Researcher: The target is a SnoaL-like domain-containing protein.

Target sequence: MTRTDLHSDALPSTVRGFLAAGTVHDADTASSFLTADVVVVDQDETFRGRDEVHAFLRDAGSEFEYTTEQTGARRVDDDHWVVTLRLEGTFPGGVAELDYRFTLRAGLIAELVIANHEA

Starting minibinder: GNYVKYEIKVNDKKFEIYLYYSSPLGIYERELKPPDLIFTDEEIEEIAEQFGGRSRRVVKKFLLELKEEKQ

Co-folded model of the target and the binder:
């Protein structure tokens, strides 16, 4: 296994579960993987705590139709993981590639930073 | 760029709101044209109600912040 590109089965189950729930906009299930004091950053917006993050997970992208494909994954250390996703669909621009940067604490997601992937 | 433009009329005000997307999840820029319009709180609610999901909250916050900046 290379240290920079991981098979999806190598990701923590918490990260895999969160991403799977997010793909189907299951905000309740996705929220079950989060710490109570979770922080999500998406571009310039910050969402703090389960209520704000739940609303983000429920609503983000809901006006569009798109597919999601994992194109990469990387372990920074046991508590820091980066997953690269390619999204393609009806939103402006039609294609986006995103890095999801996870910070774990006690096996739950304490921070998620979503930003455009830069090669 | 990668945006959706909304043409809106509230009371006697006609204007456009642009929401710029980096992805289906990420709105990174918001724009009001003409940029100098000021809305009452009631007008901001009426504008926001024309948007769904996350866009409603994004637009409402944007217009409230613009109002605060112009005060």
């Amino acid at each position: 296994m290379t240290r920079t590109d991981l098979h999806s089965d190598a990701l923590p189950s918490t990260v895999r579960g969160f991403l799977a729930a997010g793909t189907v906009h299951d905000a309740d299930t996705a929220s079950s993987f989060l710490t109570a004091d979770v922080v999500v950053v998406d571009q310039d917006e910050t969402f703090r705590g389960r209520d704000e993050v739940h609303a983000f997970l429920r609503d983000a992208g809901s006006e569009f139709e798109y597919t999601t494909e994992q194109t990469g994954a990387r372990r920074v250390d046991d508590d820091h993981w980066v997953v690269t996703l390619r999204l393609e669909g009806t939103f402006p621009g039609g294609v986006a590639e995103l890095d999801y940067r996870f910070t774990l604490r006690a096996g739950l997601i304490a921070e998620l930073v979503i930003a455009n992937h830069e090669a | 760029g990668n945006y959706v433009k909304y043409e809106i009329k509230v009371n006697d005000k006609k204007f456009e709101i642009y929401l710029y997307y980096s992805s289906p999840l990420g709105i990174y820029e918001r724009e009001l044209k003409p940029p100098d319009l000021i809305f009452t709180d009631e007008e901001i609610e009426e504008i926001a109600e024309q948007f769904g999901g996350r866009s409603r909250r994004v637009v409402k916050k944007f217009l409230l912040e613009l109002k605060e900046e112009k005060q």

Modeller: All structures and binding changes here are computed predictions, not laboratory measurements.

Researcher: The first mutant changes the binder's tyrosine 21 to phenylalanine and tyrosine 28 to tryptophan. Tyr21 hydrogen-bonds to the target's Glu63 and rests against Phe64 and Pro92, while Tyr28 grazes Asp44. Is predicted binding up, down or flat?

Modeller: Flat, so the starting design remains the incumbent. Phe21 keeps the ring contacts but lacks the hydroxyl for Glu63, and Trp28 finds no lasting partner. That hydrogen bond seems dispensable.

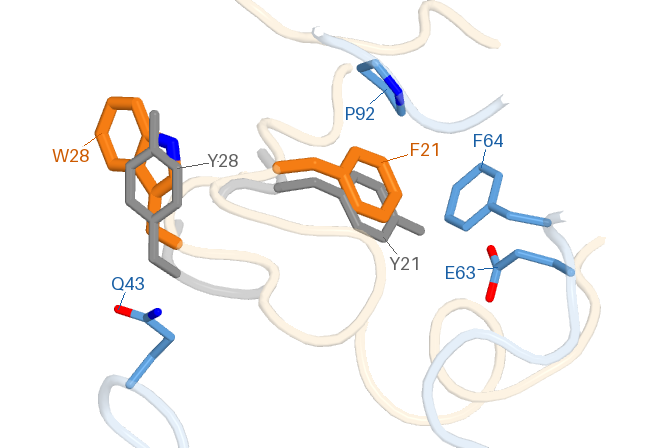
Tyrosine 21 to phenylalanine and tyrosine 28 to tryptophan near Gln43, Glu63, Phe64 and Pro92, with old side chains gray, new ones orange and target residues blue. Here and below, any dashes link polar atoms that lie close in one sampled model; only those that persist from model to model count as bonds in the text.

Researcher: Does leucine 25 to glutamine, with serine 55 to threonine, improve predicted binding? Leu25, in a loop, touches the target's Ala60 and Leu98; helical Ser55 hydrogen-bonds to Glu63.

Modeller: Yes, and both enter the incumbent. Gln25 lies against the target's Asp42, Phe56 and Ala60, while Thr55 bonds to Glu63 through side chain and backbone. The binder's Arg54 also reaches Phe47, though Pro24 loses Gly61 and Phe64. An amide may suit this partly polar patch, but either substitution could be responsible.

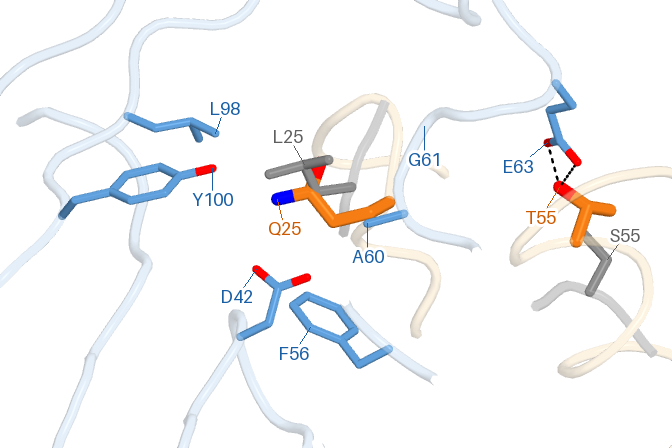
Leucine 25 to glutamine and serine 55 to threonine, with the target's Asp42, Phe56, Ala60 and Glu63.

Researcher: Take glycine 26 to isoleucine and arginine 54 to methionine. Gly26 skims the target's Asp42 and Gln43. Arg54 forms a salt bridge with Glu45 and contacts Phe47, Phe56, Asp59 and Ala60. Tighter or looser in the model?

Modeller: Far looser, with no reliable placement of the binder. Methionine cannot form the salt bridge, and isoleucine may crowd the strand at 26; either could be the cause.

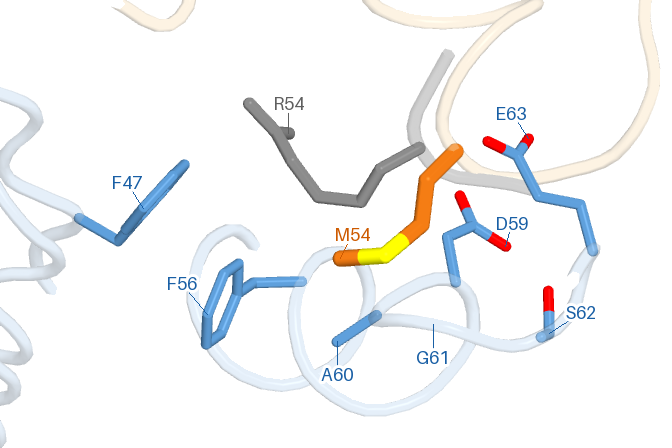
Arginine 54 to methionine, laid onto the incumbent's pose near the target's Phe47, Phe56 and Asp59.

Researcher: Ser22, on a binder strand, hydrogen-bonds to the target's Gln43. If serine 22 to asparagine were the only difference, would predicted binding stay the same?

Modeller: Yes, about the same, so Ser22 stays. Asn22 bonds to the target's Gln43 and Asn116, but the binder's Gly53 loses a backbone bond to Glu63. These changes may cancel.

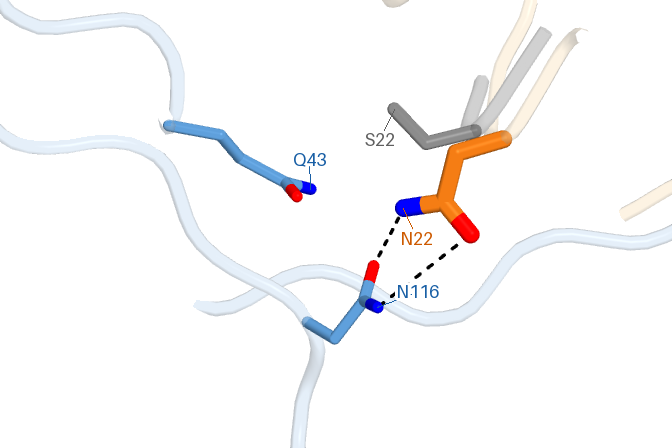
Serine 22 to asparagine beside the target's Gln43 and Asn116.

Researcher: And glycine 26 to serine, where glycine just brushes the target's Asp42 and Gln43: a predicted gain, loss or neutral?

Modeller: Gain, and Ser26 joins the incumbent. It settles against the target's Gln43, although a few contacts elsewhere lapse. A small side chain may fill the gap and steady the strand better than flexible glycine.

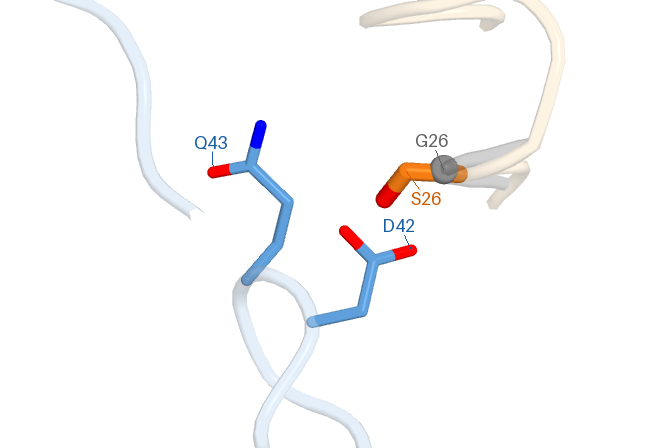
Glycine 26 to serine beside the target's Asp42 and Gln43.

Researcher: Now serine 22 to asparagine comes with glycine 52 to arginine. Ser22 bonds to the target's Gln43, and Gly52, in a loop, hardly meets Glu63. Does modelled binding go up, go down or stay flat?

Modeller: Down, and neither is kept. Asn22 touches Gln43 without a hydrogen bond, and Arg52 stays marginal. The binder's Gln25 gains a bond to the target's Tyr100, but Arg54 leaves Phe47 and Phe56. Losing those aromatic contacts may be the cost.

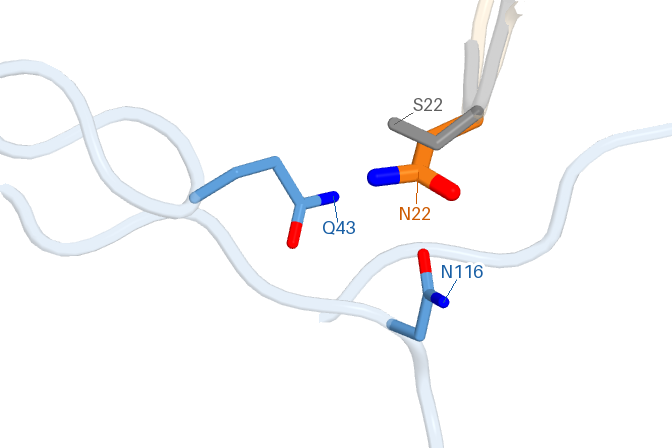
Serine 22 to asparagine, shown with the target's Gln43 and Asn116.

Researcher: Is serine 22 to asparagine with arginine 57 to histidine a predicted improvement? Ser22 has its bond to the target's Gln43. Helical Arg57 forms a salt bridge with Asp59 but sits near the target's Arg58.

Modeller: Yes, and both carry forward. Asn22 bonds to the target's Asn116, His57 to Asp59, and Gln25 to Tyr100. Mostly uncharged histidine plausibly eases repulsion from Arg58 while still engaging Asp59, though its effect is not isolated.

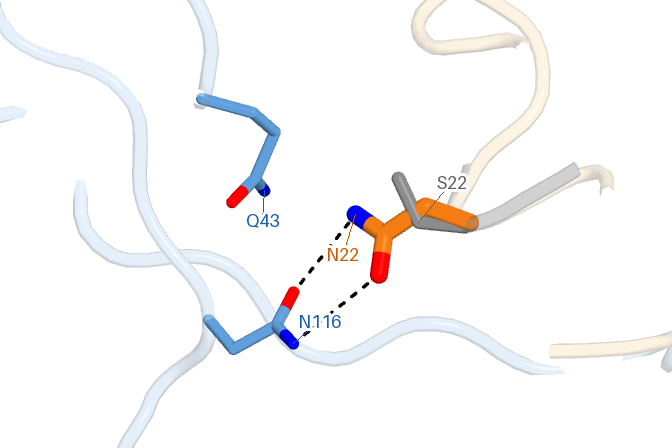
Serine 22 to asparagine, with Gln43 and Asn116 of the target.

Researcher: Consider tyrosine 28 to threonine and isoleucine 38 to glutamate. Tyr28 now leans on the target's Gln43 and Asp44; Ile38, in a loop, has no consistent target contact. Is the prediction tighter or looser?

Modeller: Tighter, so this mutant becomes the incumbent. Thr28 keeps only Gln43, and Glu38 makes no lasting contact either. The contacts don't explain the gain. Threonine favors strands and glutamate suits exposed loops, so the binder's own fold may benefit.

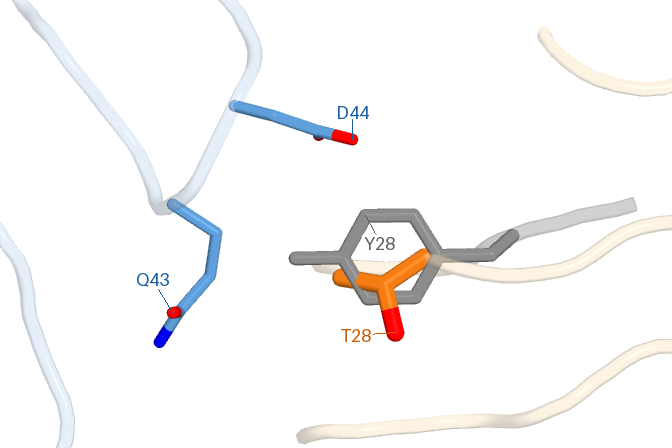
Tyrosine 28 to threonine near the target's Gln43 and Asp44.

Researcher: Would predicted binding be unchanged by serine 23 to asparagine and proline 24 to methionine? Ser23 touches the target's Leu98, and Pro24 nestles among Phe64, Tyr66, Leu87 and Phe91.

Modeller: No, it would fall sharply, and the model finds no convincing complex. Proline probably both shapes the loop and fits that hydrophobic pocket, though the larger Asn23 may share the blame.

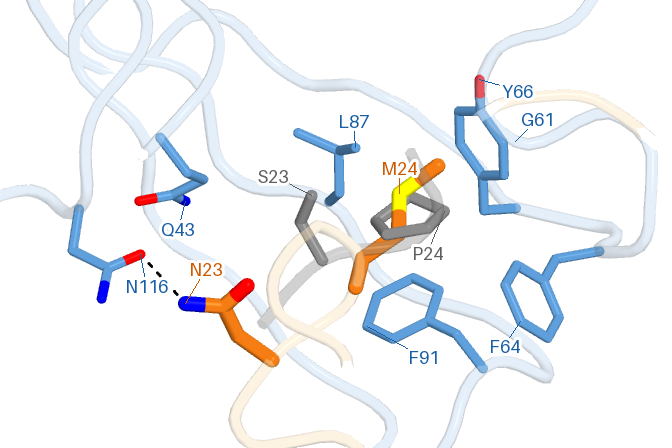
Proline 24 to methionine and serine 23 to asparagine, with the target's Phe64, Tyr66, Leu87 and Phe91.

Researcher: How would you label serine 26 to tyrosine with arginine 54 to tyrosine: gain, loss or neutral? Ser26 now only skims the target's Asp42 and Gln43. Arg54 pairs with Glu45 and lies along Phe47, Phe56 and Asp59.

Modeller: A large predicted loss, with no dependable binding arrangement. Again bulk at 26 coincides with losing the charge at 54, so these plausible causes cannot be separated.

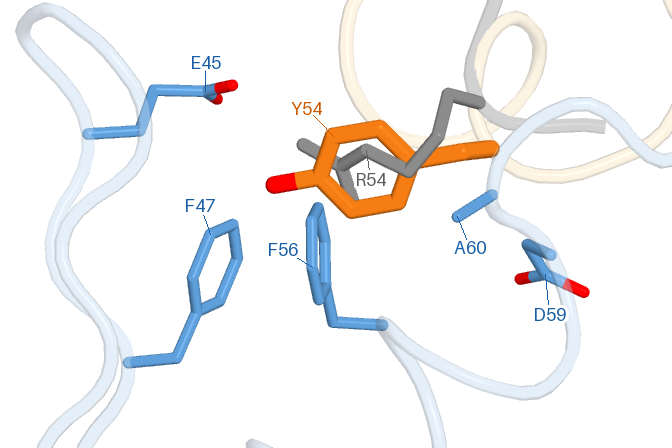
Arginine 54 to tyrosine, laid onto the incumbent's pose near the target's Glu45, Phe47, Phe56 and Asp59.

Researcher: Glycine 52 to aspartate comes alone, and the glycine makes only slight contact with the target's Glu63. Up, down or flat?

Modeller: Down in the prediction, so Gly52 stays. Asp52 is just as peripheral, and the contacts show no cause. Repulsion between its carboxylate and Glu63 is a reasonable inference.

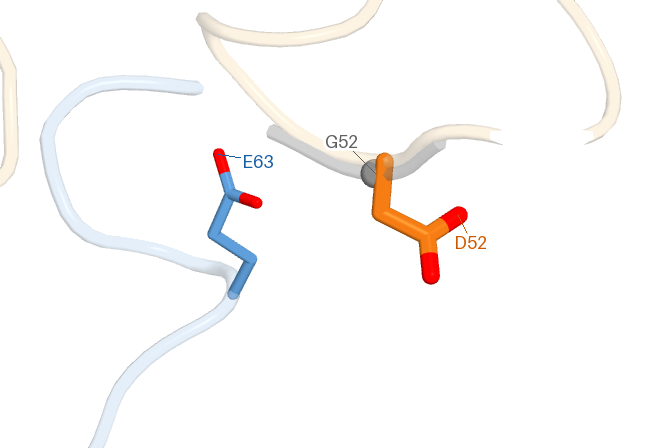
Glycine 52 to aspartate near the target's Glu63.

Researcher: From that same glycine at the fringe of Glu63, does glycine 52 to arginine improve predicted binding?

Modeller: No, it is neither better nor worse, and the incumbent stands. Arg52 rests against the target's Glu63 without a salt bridge, and Arg54 adds a backbone bond there. Since a large side chain is tolerated here, aspartate's problem is more likely charge than size.

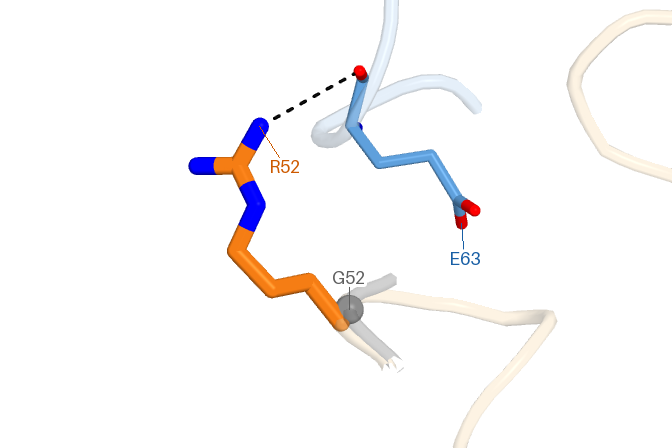
Glycine 52 to arginine near the target's Glu63.

Researcher: Take asparagine 22 to tyrosine and threonine 55 to phenylalanine. Asn22 touches the target's Gln43 and bonds to Asn116, while Thr55 bonds to Glu63. Would you expect tighter or looser binding?

Modeller: Much looser in the model, which cannot place the binder with confidence. Both substitutions put large rings where compact polar groups make hydrogen bonds, so crowding or lost bonds at either site could explain it.

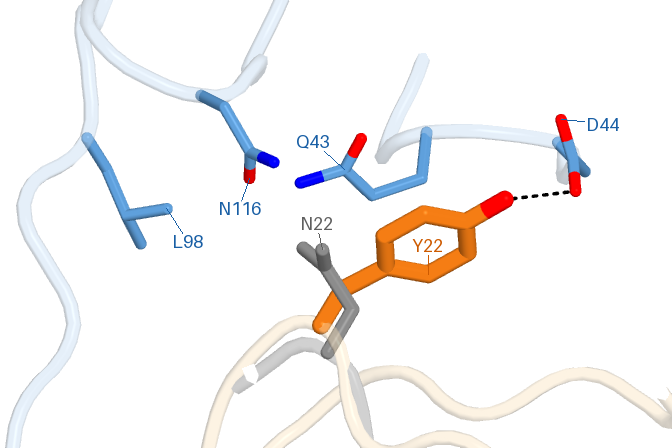
Asparagine 22 to tyrosine among the target's Gln43, Asp44, Leu98 and Asn116.

Researcher: If proline 24 to alanine and arginine 54 to lysine were the only differences, would predicted binding hold? Pro24 occupies the target's hydrophobic pocket, and Arg54 spans Glu45, Phe47, Phe56 and Asp59.

Modeller: No, it would drop steeply. Ala24 keeps the target's Tyr66 and Phe91 and gains a backbone bond to Gly61, but loses Phe64 and Leu87. Lys54 forms salt bridges with Asp42 and Glu45 yet misses Phe47 and Phe56, and Gln25 loses Asp42 and Phe56. Preserving charge apparently cannot make up for the lost packing, whichever substitution matters more.

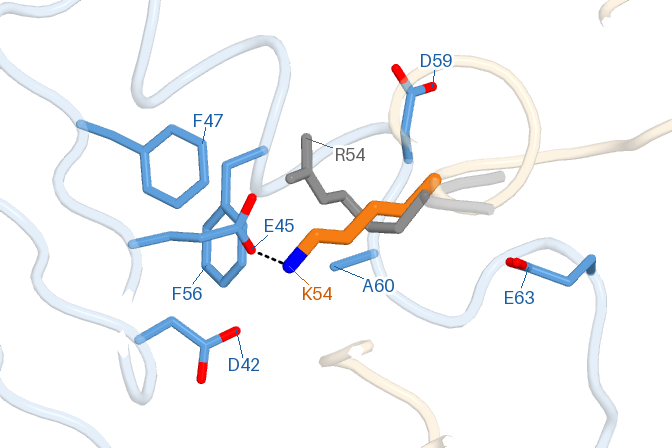
Arginine 54 to lysine among the target's Asp42, Glu45, Phe47, Phe56 and Asp59.

Researcher: Gain, loss or neutral for proline 24 to serine with glycine 53 to glutamine? Pro24 has the same pocket contacts, and Gly53 lightly touches the target's Asp59, Ser62 and Glu63.

Modeller: A heavy predicted loss, without a trustworthy complex. Serine is probably too small and polar for the pocket, and the loop may also need glycine's flexibility at 53.

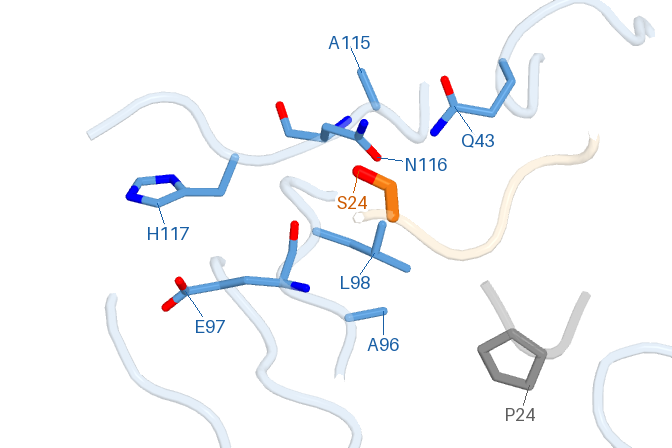
Proline 24 to serine, laid onto the incumbent's pose, with the target's Gln43, Ala96, Leu98 and Asn116.

Researcher: What about asparagine 22 to aspartate with glycine 52 to aspartate? Asn22 meets the target's Gln43 and Asn116, and Gly52 borders Glu63. Is predicted binding up, down or flat?

Modeller: Far down. Asp22 retains the Asn116 bond but leaves Gln43, Asp52 stays peripheral, and the binder's Gln25 loses its bond to Asp42. The drop exceeds that for Asp52 alone, suggesting that Asp22 adds harm, perhaps by bringing more negative charge to an acidic surface.

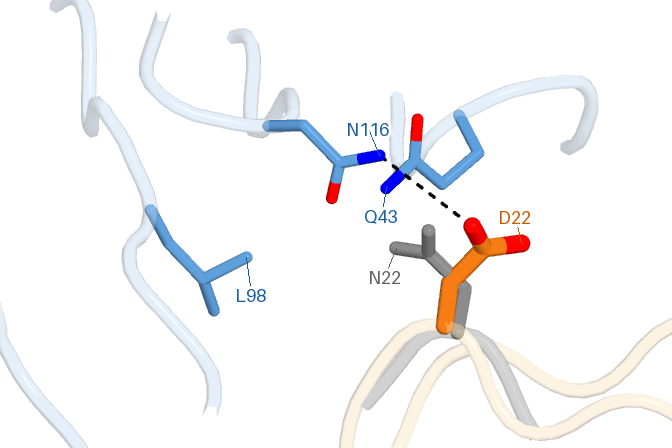
Asparagine 22 to aspartate near the target's Gln43, Leu98 and Asn116.

Researcher: Do asparagine 2 to phenylalanine and asparagine 22 to leucine improve predicted binding? Asn2, on the first strand, touches the target's Pro92; Asn22 contacts Gln43 and bonds to Asn116.

Modeller: No, they give a large regression. Phe2 reaches the target's Phe64, Phe91 and Pro92, but Leu22 keeps only Gln43. The binder's Tyr21 also loses Pro92, and Gln25 loses Phe56. The new ring may displace Tyr21, or the missing Asn116 bond may matter more.

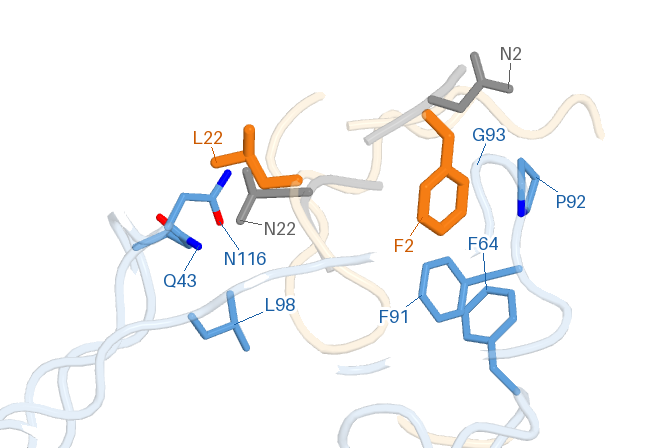
Asparagine 22 to leucine and asparagine 2 to phenylalanine, with the target's Gln43, Phe64, Phe91, Pro92 and Asn116.

Researcher: Which design is best overall?

Modeller: The incumbent carrying Asn22, Gln25, Ser26, Thr28, Glu38, Thr55 and His57. It is predicted to bind far better than the start, with a confidently modelled interface.

Its sequence: GNYVKYEIKVNDKKFEIYLYYNSPQSITERELKPPDLEFTDEEIEEIAEQFGGRTRHVVKKFLLELKEEKQ

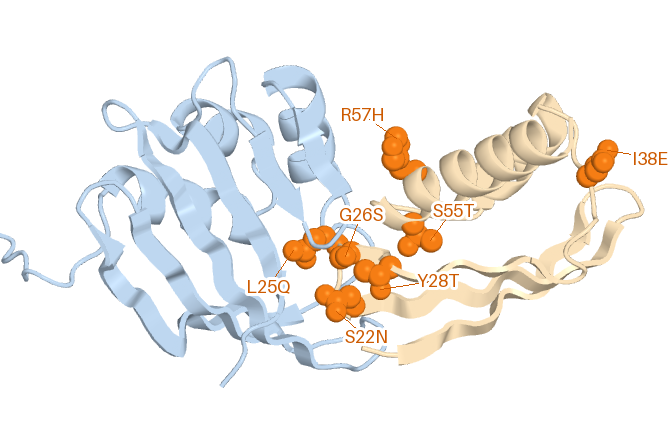
The whole final complex, with the target pale blue, the binder pale orange and side chains that differ from the start as orange spheres.

Researcher: What does this target want from a binder?

Modeller: The predictions favor proline at binder position 24, in the target's pocket of Phe64, Tyr66, Leu87 and Phe91, and arginine at 54, pairing with Glu45 while lying against Phe47 and Phe56. Every mutant replacing either fares far worse, though each also carries another substitution.

Around these, they favor neutral polar side chains on the binder: asparagine at 22 for the target's Asn116, glutamine at 25 for Asp42 and Tyr100, serine at 26 and threonine at 28 beside Gln43, threonine at 55 for Glu63, and histidine at 57 near Asp59. An aromatic ring at 21 covers the target's Phe64 and Pro92.

They disfavor aspartate at binder position 52 and probably at 22. With less certainty, since these come only in pairs, they also argue against bulky hydrophobic residues at 22, 26 and 55.